The target is an antitoxin.

Target sequence: MKYSTQVKPISYLKSHAAEIVTTLTETREPMLITQNGEAKLVVQDVKSYEQQAQTLALLKILALGNHEIEQGRYRSADQVFDDLDKE

Starting minibinder: SYLEEFFEALEKVAEKYGIDPKKVEKFKKLLKKLVKILSPEFKEDLELALQALANKMEAALENGEDKKKVRRFLDFIFFFFAALYEIAKKNQ

Modelled complex:
């Protein structure tokens, strides 16, 4: 992701909504919105937001099991599957 | 539901790339149990992770993918979620 492209005041958000939707959808680059000289909002297209949320969730799930998997302390998938039939 | 969508994508990829359907069915049983016992704080993360994996499988169906890469991908998924299930079961 590049942050080099768009920082706009909140008045721009109010007056250029349709243009912002088109630009964000086409470029997939987020826009920072400032108010009183401070960055207050990040605006981005829904598909980019969803992709980021999915990537973060995948990383969280991987982190949950990562230490034990790296040490090889878990049985093969086939062994675990076979034991499910006994439960 | 997200689980049904994931299973549908998995079944299609497994059929297209020749993965043992018995193993797929055993994995589906494991994942259904994992969803029930996983700590509540990770349930939404699991849903989003499965959606991401389903999207990768759908992309492989639409664009084609190397059979060896698909097999390694599915082997990793089977291994990882089996390990995650055992972790969740121990914490139960």

All structures and binding effects described here come from computational prediction, not from measurement.

F80N changes helix 4 of the starting binder, which has no reliable docked position from which to read Phe80's contacts. Does this candidate bind less well than the start?

Prediction: No, it binds far better. Asn80 rests against target Leu62 and Gly65 and hydrogen-bonds to the Leu62 backbone. A small polar side chain probably fits this stretch of helix where a bulky ring cannot. The candidate becomes the template, the best design so far, on which further swaps are made.

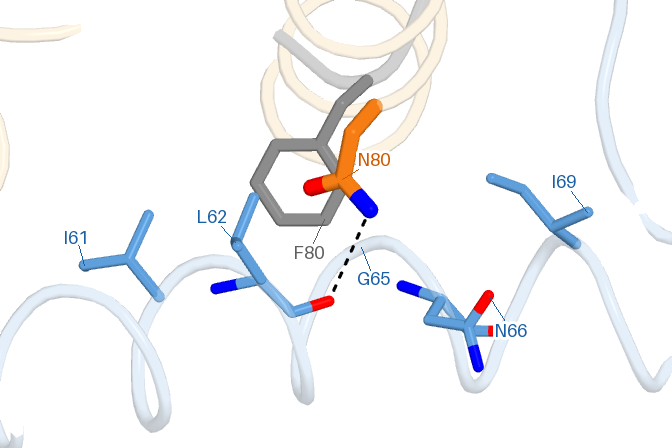
F80N near target Leu62 and Gly65, with the old side chain gray, the new one orange and target residues blue. Dashes in these pictures mark polar contacts in a single prediction; only those that persist from model to model count as bonds in the text.

Binder Lys22, in helix 2, makes no lasting contact with the target. Does K22R compromise binding?

Prediction: No, it roughly matches the template. Arg22 also stays clear of the target, which likely explains the indifference. The swap is not kept.

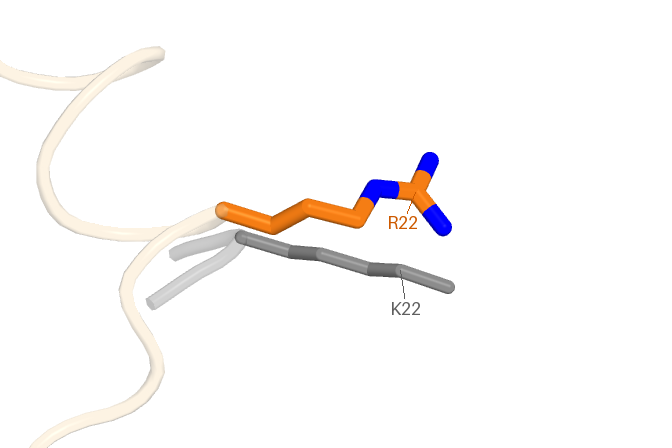
K22R, with no target residue near enough to draw.

Binder Asp45, in helix 3, touches target Ala57, Lys60 and Ile61 and forms a salt bridge with the lysine. What happens to affinity with D45T?

Prediction: Affinity falls sharply. Thr45 has the same neighbors but no charge to pair with target Lys60. That loss is the likely cause, although contacts also shift elsewhere. Asp45 stays.

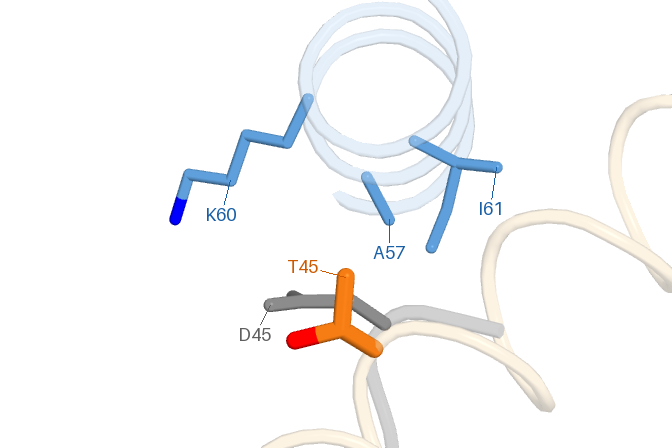
D45T beside target Ala57, Lys60 and Ile61.

Binder Phe78, in helix 4, leans on target Phe81. How would F78W change engagement with the target?

Prediction: Engagement is about the same. Trp78 meets the same ring, so the site seems to accept a larger aromatic without rewarding it. The template stands.

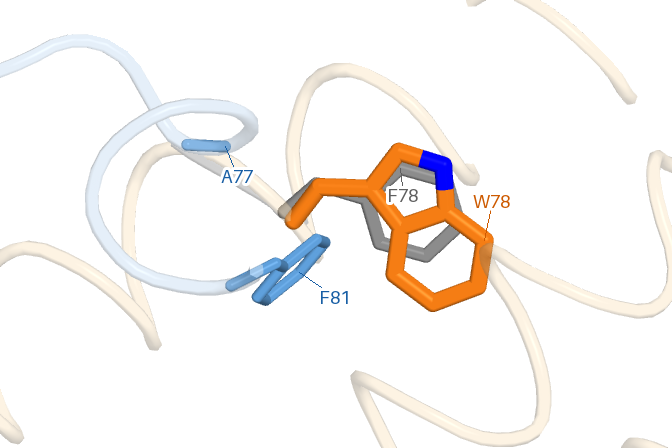
F78W beside target Ala77 and Phe81.

The next candidate combines K33H, L48V, F79L and L84G. In binder helix 2, Lys33 pairs with target Glu87 and hydrogen-bonds to the backbone of target Leu84. In helix 3, Leu48 touches target Gln54 and Ala57. In helix 4, Phe79 meets target Ile69 and Tyr74, and Leu84 meets target Leu64. Should this combination be avoided?

Prediction: Yes, binding drops steeply, and it is discarded. His33 loses both polar links and Gly84 only grazes the target, while Val48 and Leu79 retain their partners. The lost links and a helix-loosening glycine are plausible causes, but no swap is isolated.

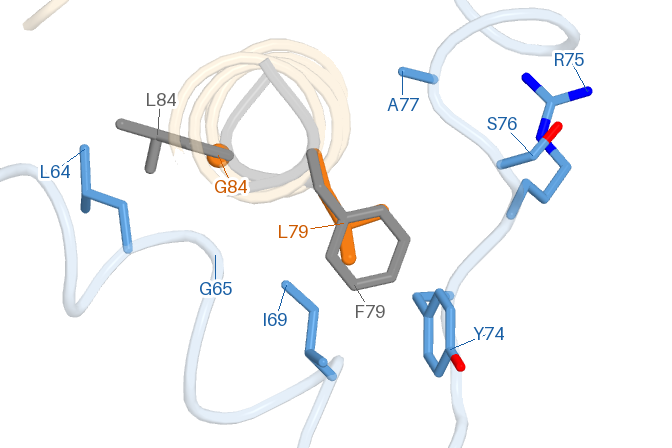
F79L and L84G near target Leu64, Gly65, Ile69 and Tyr74.

Binder Leu53, in helix 3, sits against target Leu58. Up, down or flat: how does L53I affect binding?

Prediction: Flat. Ile53 reaches the same leucine, suggesting that either hydrophobic shape serves. The template keeps Leu53.

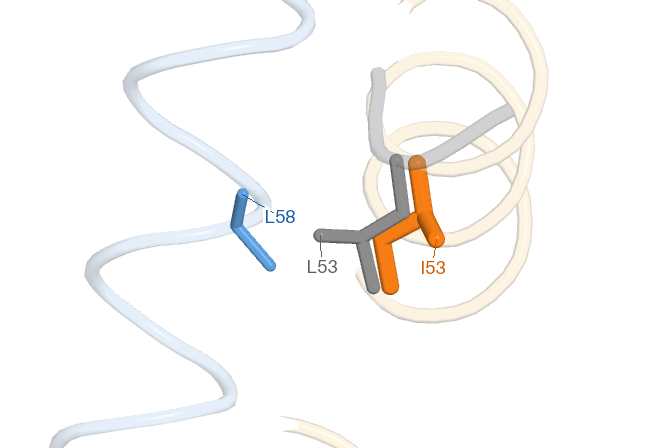
L53I beside target Leu58.

Binder Gln51, in helix 3, only brushes target Gln54. Does the Q51F candidate bind less well than the template?

Prediction: No, about as well. Phe51 makes fuller contact with Gln54, but a ring against this polar side chain may offer little. The swap is set aside.

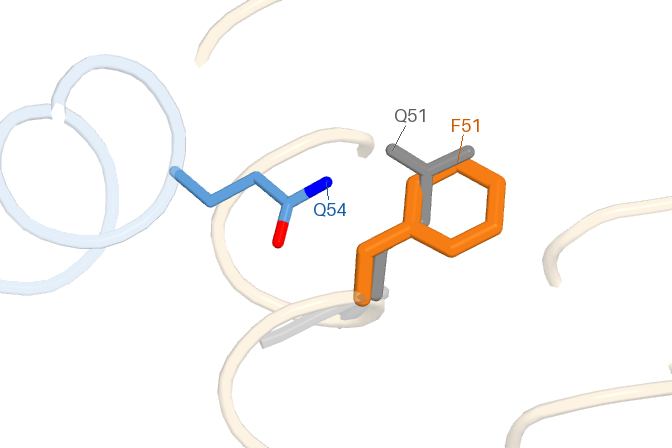
Q51F beside target Gln54.

Binder Lys23, in helix 2, pairs with target Asp78 and touches target Phe81, while binder Phe79 lies against target Ile69 and Tyr74. Do K23R and F79L together compromise binding?

Prediction: No, they improve it, and both enter the template. Arg23 keeps the salt bridge but leaves Phe81. Leu79 retains its partners and adds target Ser76. Leucine may fit this loop more comfortably, or arginine may pair better with the aspartate; this candidate cannot separate the two.

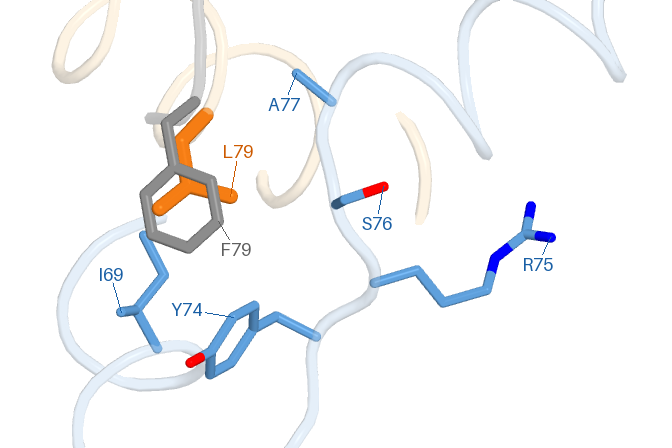
F79L near target Ile69, Tyr74 and Ser76.

In binder helix 3, Ala52 touches target Gln54 and Leu58, and Asn55 hydrogen-bonds to that glutamine. What happens to affinity when A52I and N55Q are introduced?

Prediction: Affinity holds roughly steady. Ile52 and Gln55 preserve those interactions, which may be why, although binder Asn80 loses its backbone hydrogen bond. Neither swap is retained.

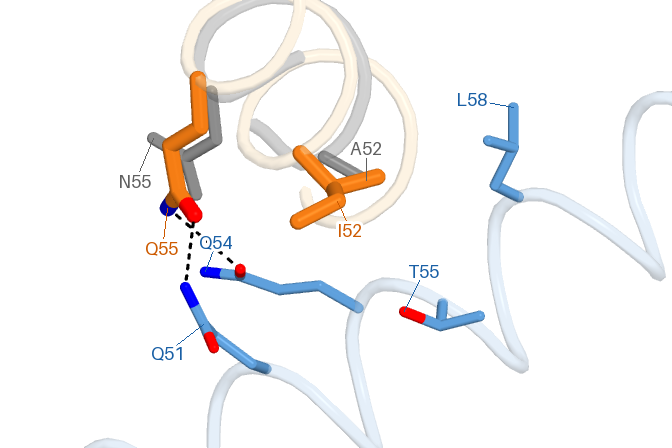
A52I and N55Q near target Gln54, Thr55 and Leu58.

A52S instead adds a hydroxyl where binder Ala52 meets target Gln54 and Leu58. How would it change engagement?

Prediction: Engagement is essentially unchanged. Ser52 touches the same pair, so the position appears tolerant of both size and polarity. Alanine remains.

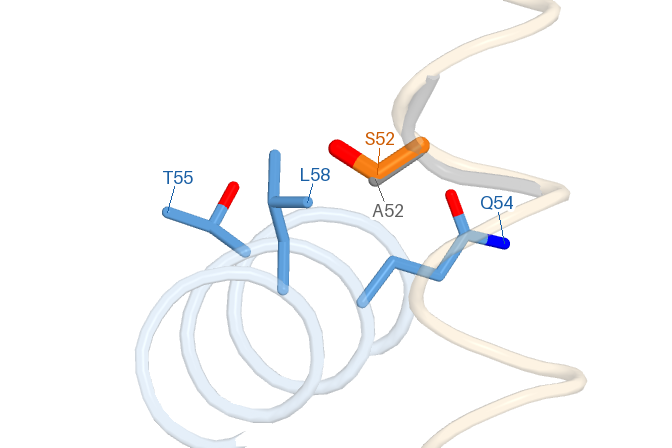
A52S beside target Gln54, Thr55 and Leu58.

Binder Phe27, in helix 2, rests against target Phe81. Should F27L be avoided?

Prediction: Yes, binding drops. Leu27 still reaches Phe81, but probably matches it less well than a phenyl ring does. Some distant contacts also disappear, including the hydrogen bond from binder Asn80. Phe27 stays.

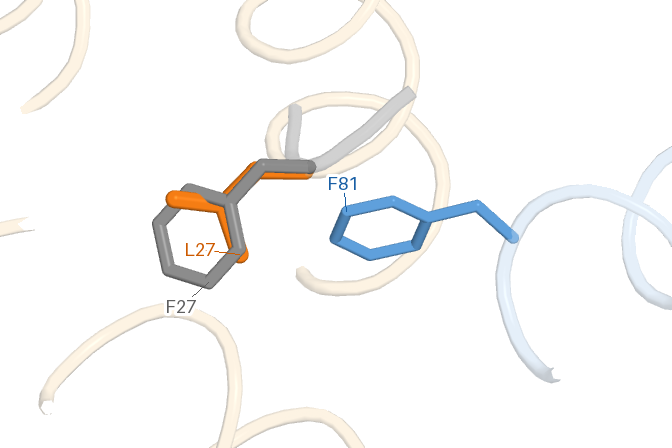
F27L beside target Phe81.

Now consider K29E, L38I, I87K and K90R together. Binder Lys29, in helix 2, touches target Leu84 and pairs with target Asp85. Binder Ile87, in helix 4, lies against target Glu68. The binder's Leu38, in a loop, and Lys90, in helix 4, have no consistent partners. Does binding go up, go down or stay flat?

Prediction: Up, and all four join the template. Lys87 and Arg90 both form salt bridges with Glu68, while Ile38 skims target Ile61. The new bridges plausibly outweigh two unfavorable pairings, Glu29 near target Asp85 and Arg90 near target Arg73, though no single swap can be credited.

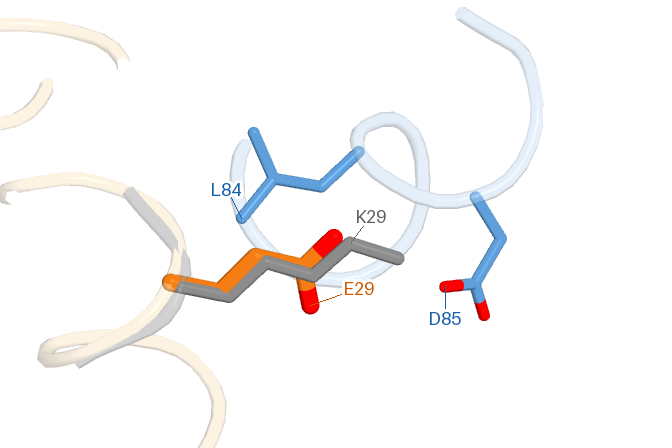
K29E beside target Leu84 and Asp85.

F27D places an acidic side chain where binder Phe27 meets target Phe81. Does this candidate bind less well than the template?

Prediction: Yes, far less well, and it is dropped. Asp27 hardly reaches the ring, and binder Arg23 and Lys26 lose their salt bridges to target Asp78 and Asp85. A short, charged group at this hydrophobic spot probably unsettles helix 2's grip.

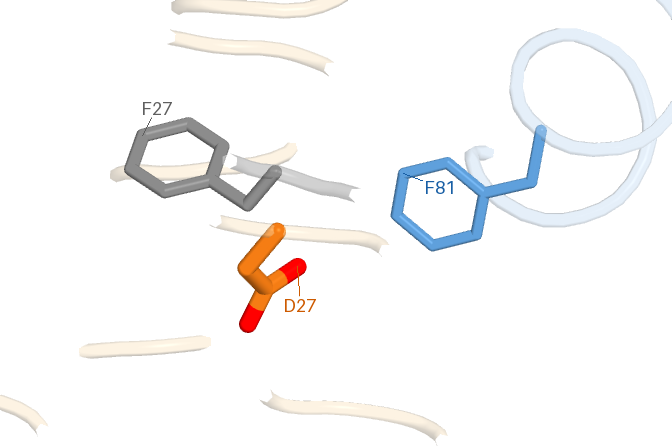
F27D beside target Phe81.

Binder Arg23 pairs with target Asp78, and binder Leu79 now touches target Ile69 and Tyr74. Do R23K and L79M compromise binding?

Prediction: No, the candidate is about level with the template, which stands. Lys23 holds the salt bridge and regains target Phe81, and Met79 keeps both neighbors. Either positive residue seems workable alongside a flexible hydrophobic side chain at 79.

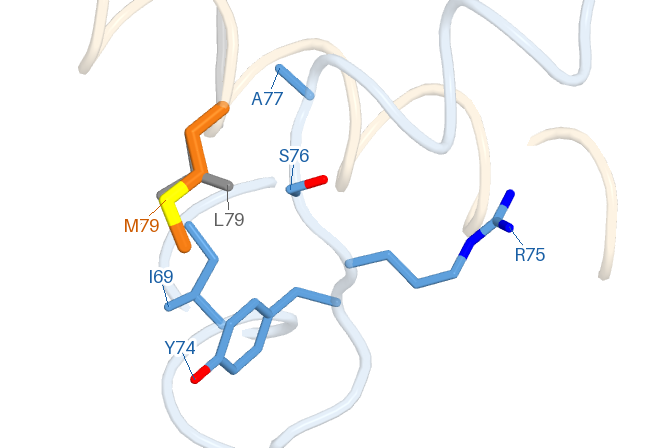
L79M near target Ile69 and Tyr74.

Binder Phe27 contacts target Phe81, and binder Leu53 contacts target Leu58. What happens to affinity with F27Y and L53V?

Prediction: Affinity falls, so neither is kept. Both new residues retain their partners, but binder Leu46, Lys56 and Phe78 lose contact with target Ile61, Leu58 and Phe81, respectively. The added hydroxyl or the shorter valine may shift the fit; the contacts do not reveal which.

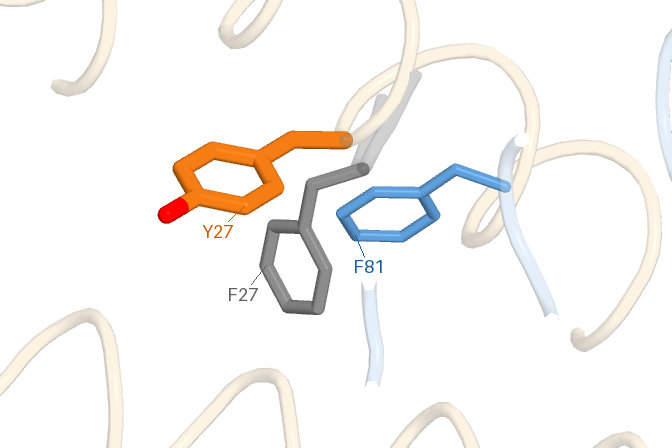
F27Y beside target Phe81.

Another candidate carries R23Y, I77W, L79F and K87Q. Binder Arg23 and Lys87 form salt bridges with target Asp78 and Glu68. In binder helix 4, Ile77 just brushes target Leu62, and Leu79 meets target Ile69 and Tyr74. How would these swaps change engagement?

Prediction: They weaken it greatly, and the template is retained. Tyr23 touches target Phe81, Trp77 reaches target Leu58 and Leu62, and Phe79 keeps its neighbors. However, Tyr23 and Gln87 cannot form the salt bridges, and binder Phe27 and Leu30 come away from target Phe81. Lost charge pairing and added bulk may both contribute.

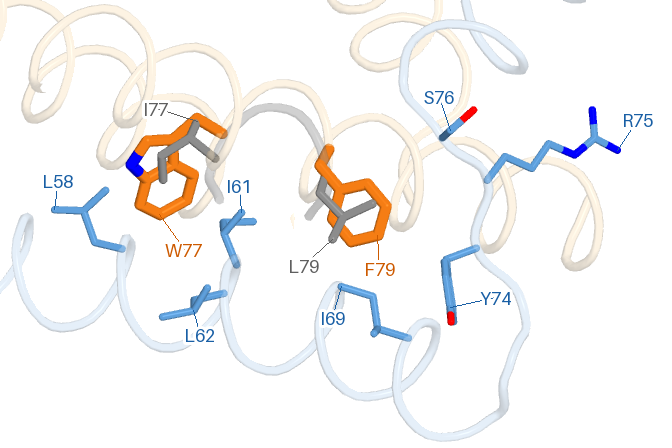
L79F and I77W near target Leu58, Leu62, Ile69 and Tyr74.

The best design overall carries K23R, K29E, L38I, F79L, F80N, I87K and K90R, and is predicted to bind far better than the start.

Final sequence: SYLEEFFEALEKVAEKYGIDPKRVEKFKELLKKLVKIISPEFKEDLELALQALANKMEAALENGEDKKKVRRFLDFIFLNFAALYEKAKRNQ

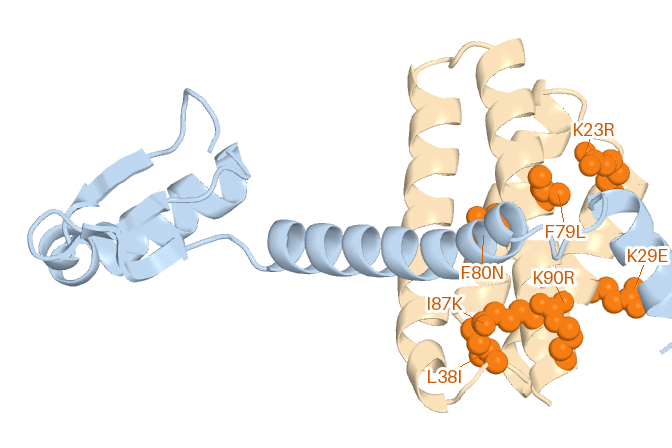
The final complex, with the target pale blue, the binder pale orange and side chains that differ from the start as orange spheres.

Against this target, the predictions favor hydrophobic contact flanked by salt bridges, spread across binder helices 2, 3 and 4. Single swaps give the clearest preferences: a small polar Asn80 at the backbone of target Leu62, a negative Asp45 opposite target Lys60, and the phenyl ring of Phe27 against target Phe81.

Combined swaps lend less certain support to positive side chains at binder 23 and 33, facing target Asp78 and Glu87, and at binder 87 and 90, facing target Glu68. They also point to leucine or methionine at binder 79 and leucine at binder 84. Binder positions 22, 51, 52, 55 and 78 tolerate the swaps tried without gain, as does 53 with isoleucine.

The predictions disfavor phenylalanine at binder 80, leucine or especially aspartate at 27, and threonine at 45, along with combinations that give up salt bridges while adding bulky rings or a glycine within a helix.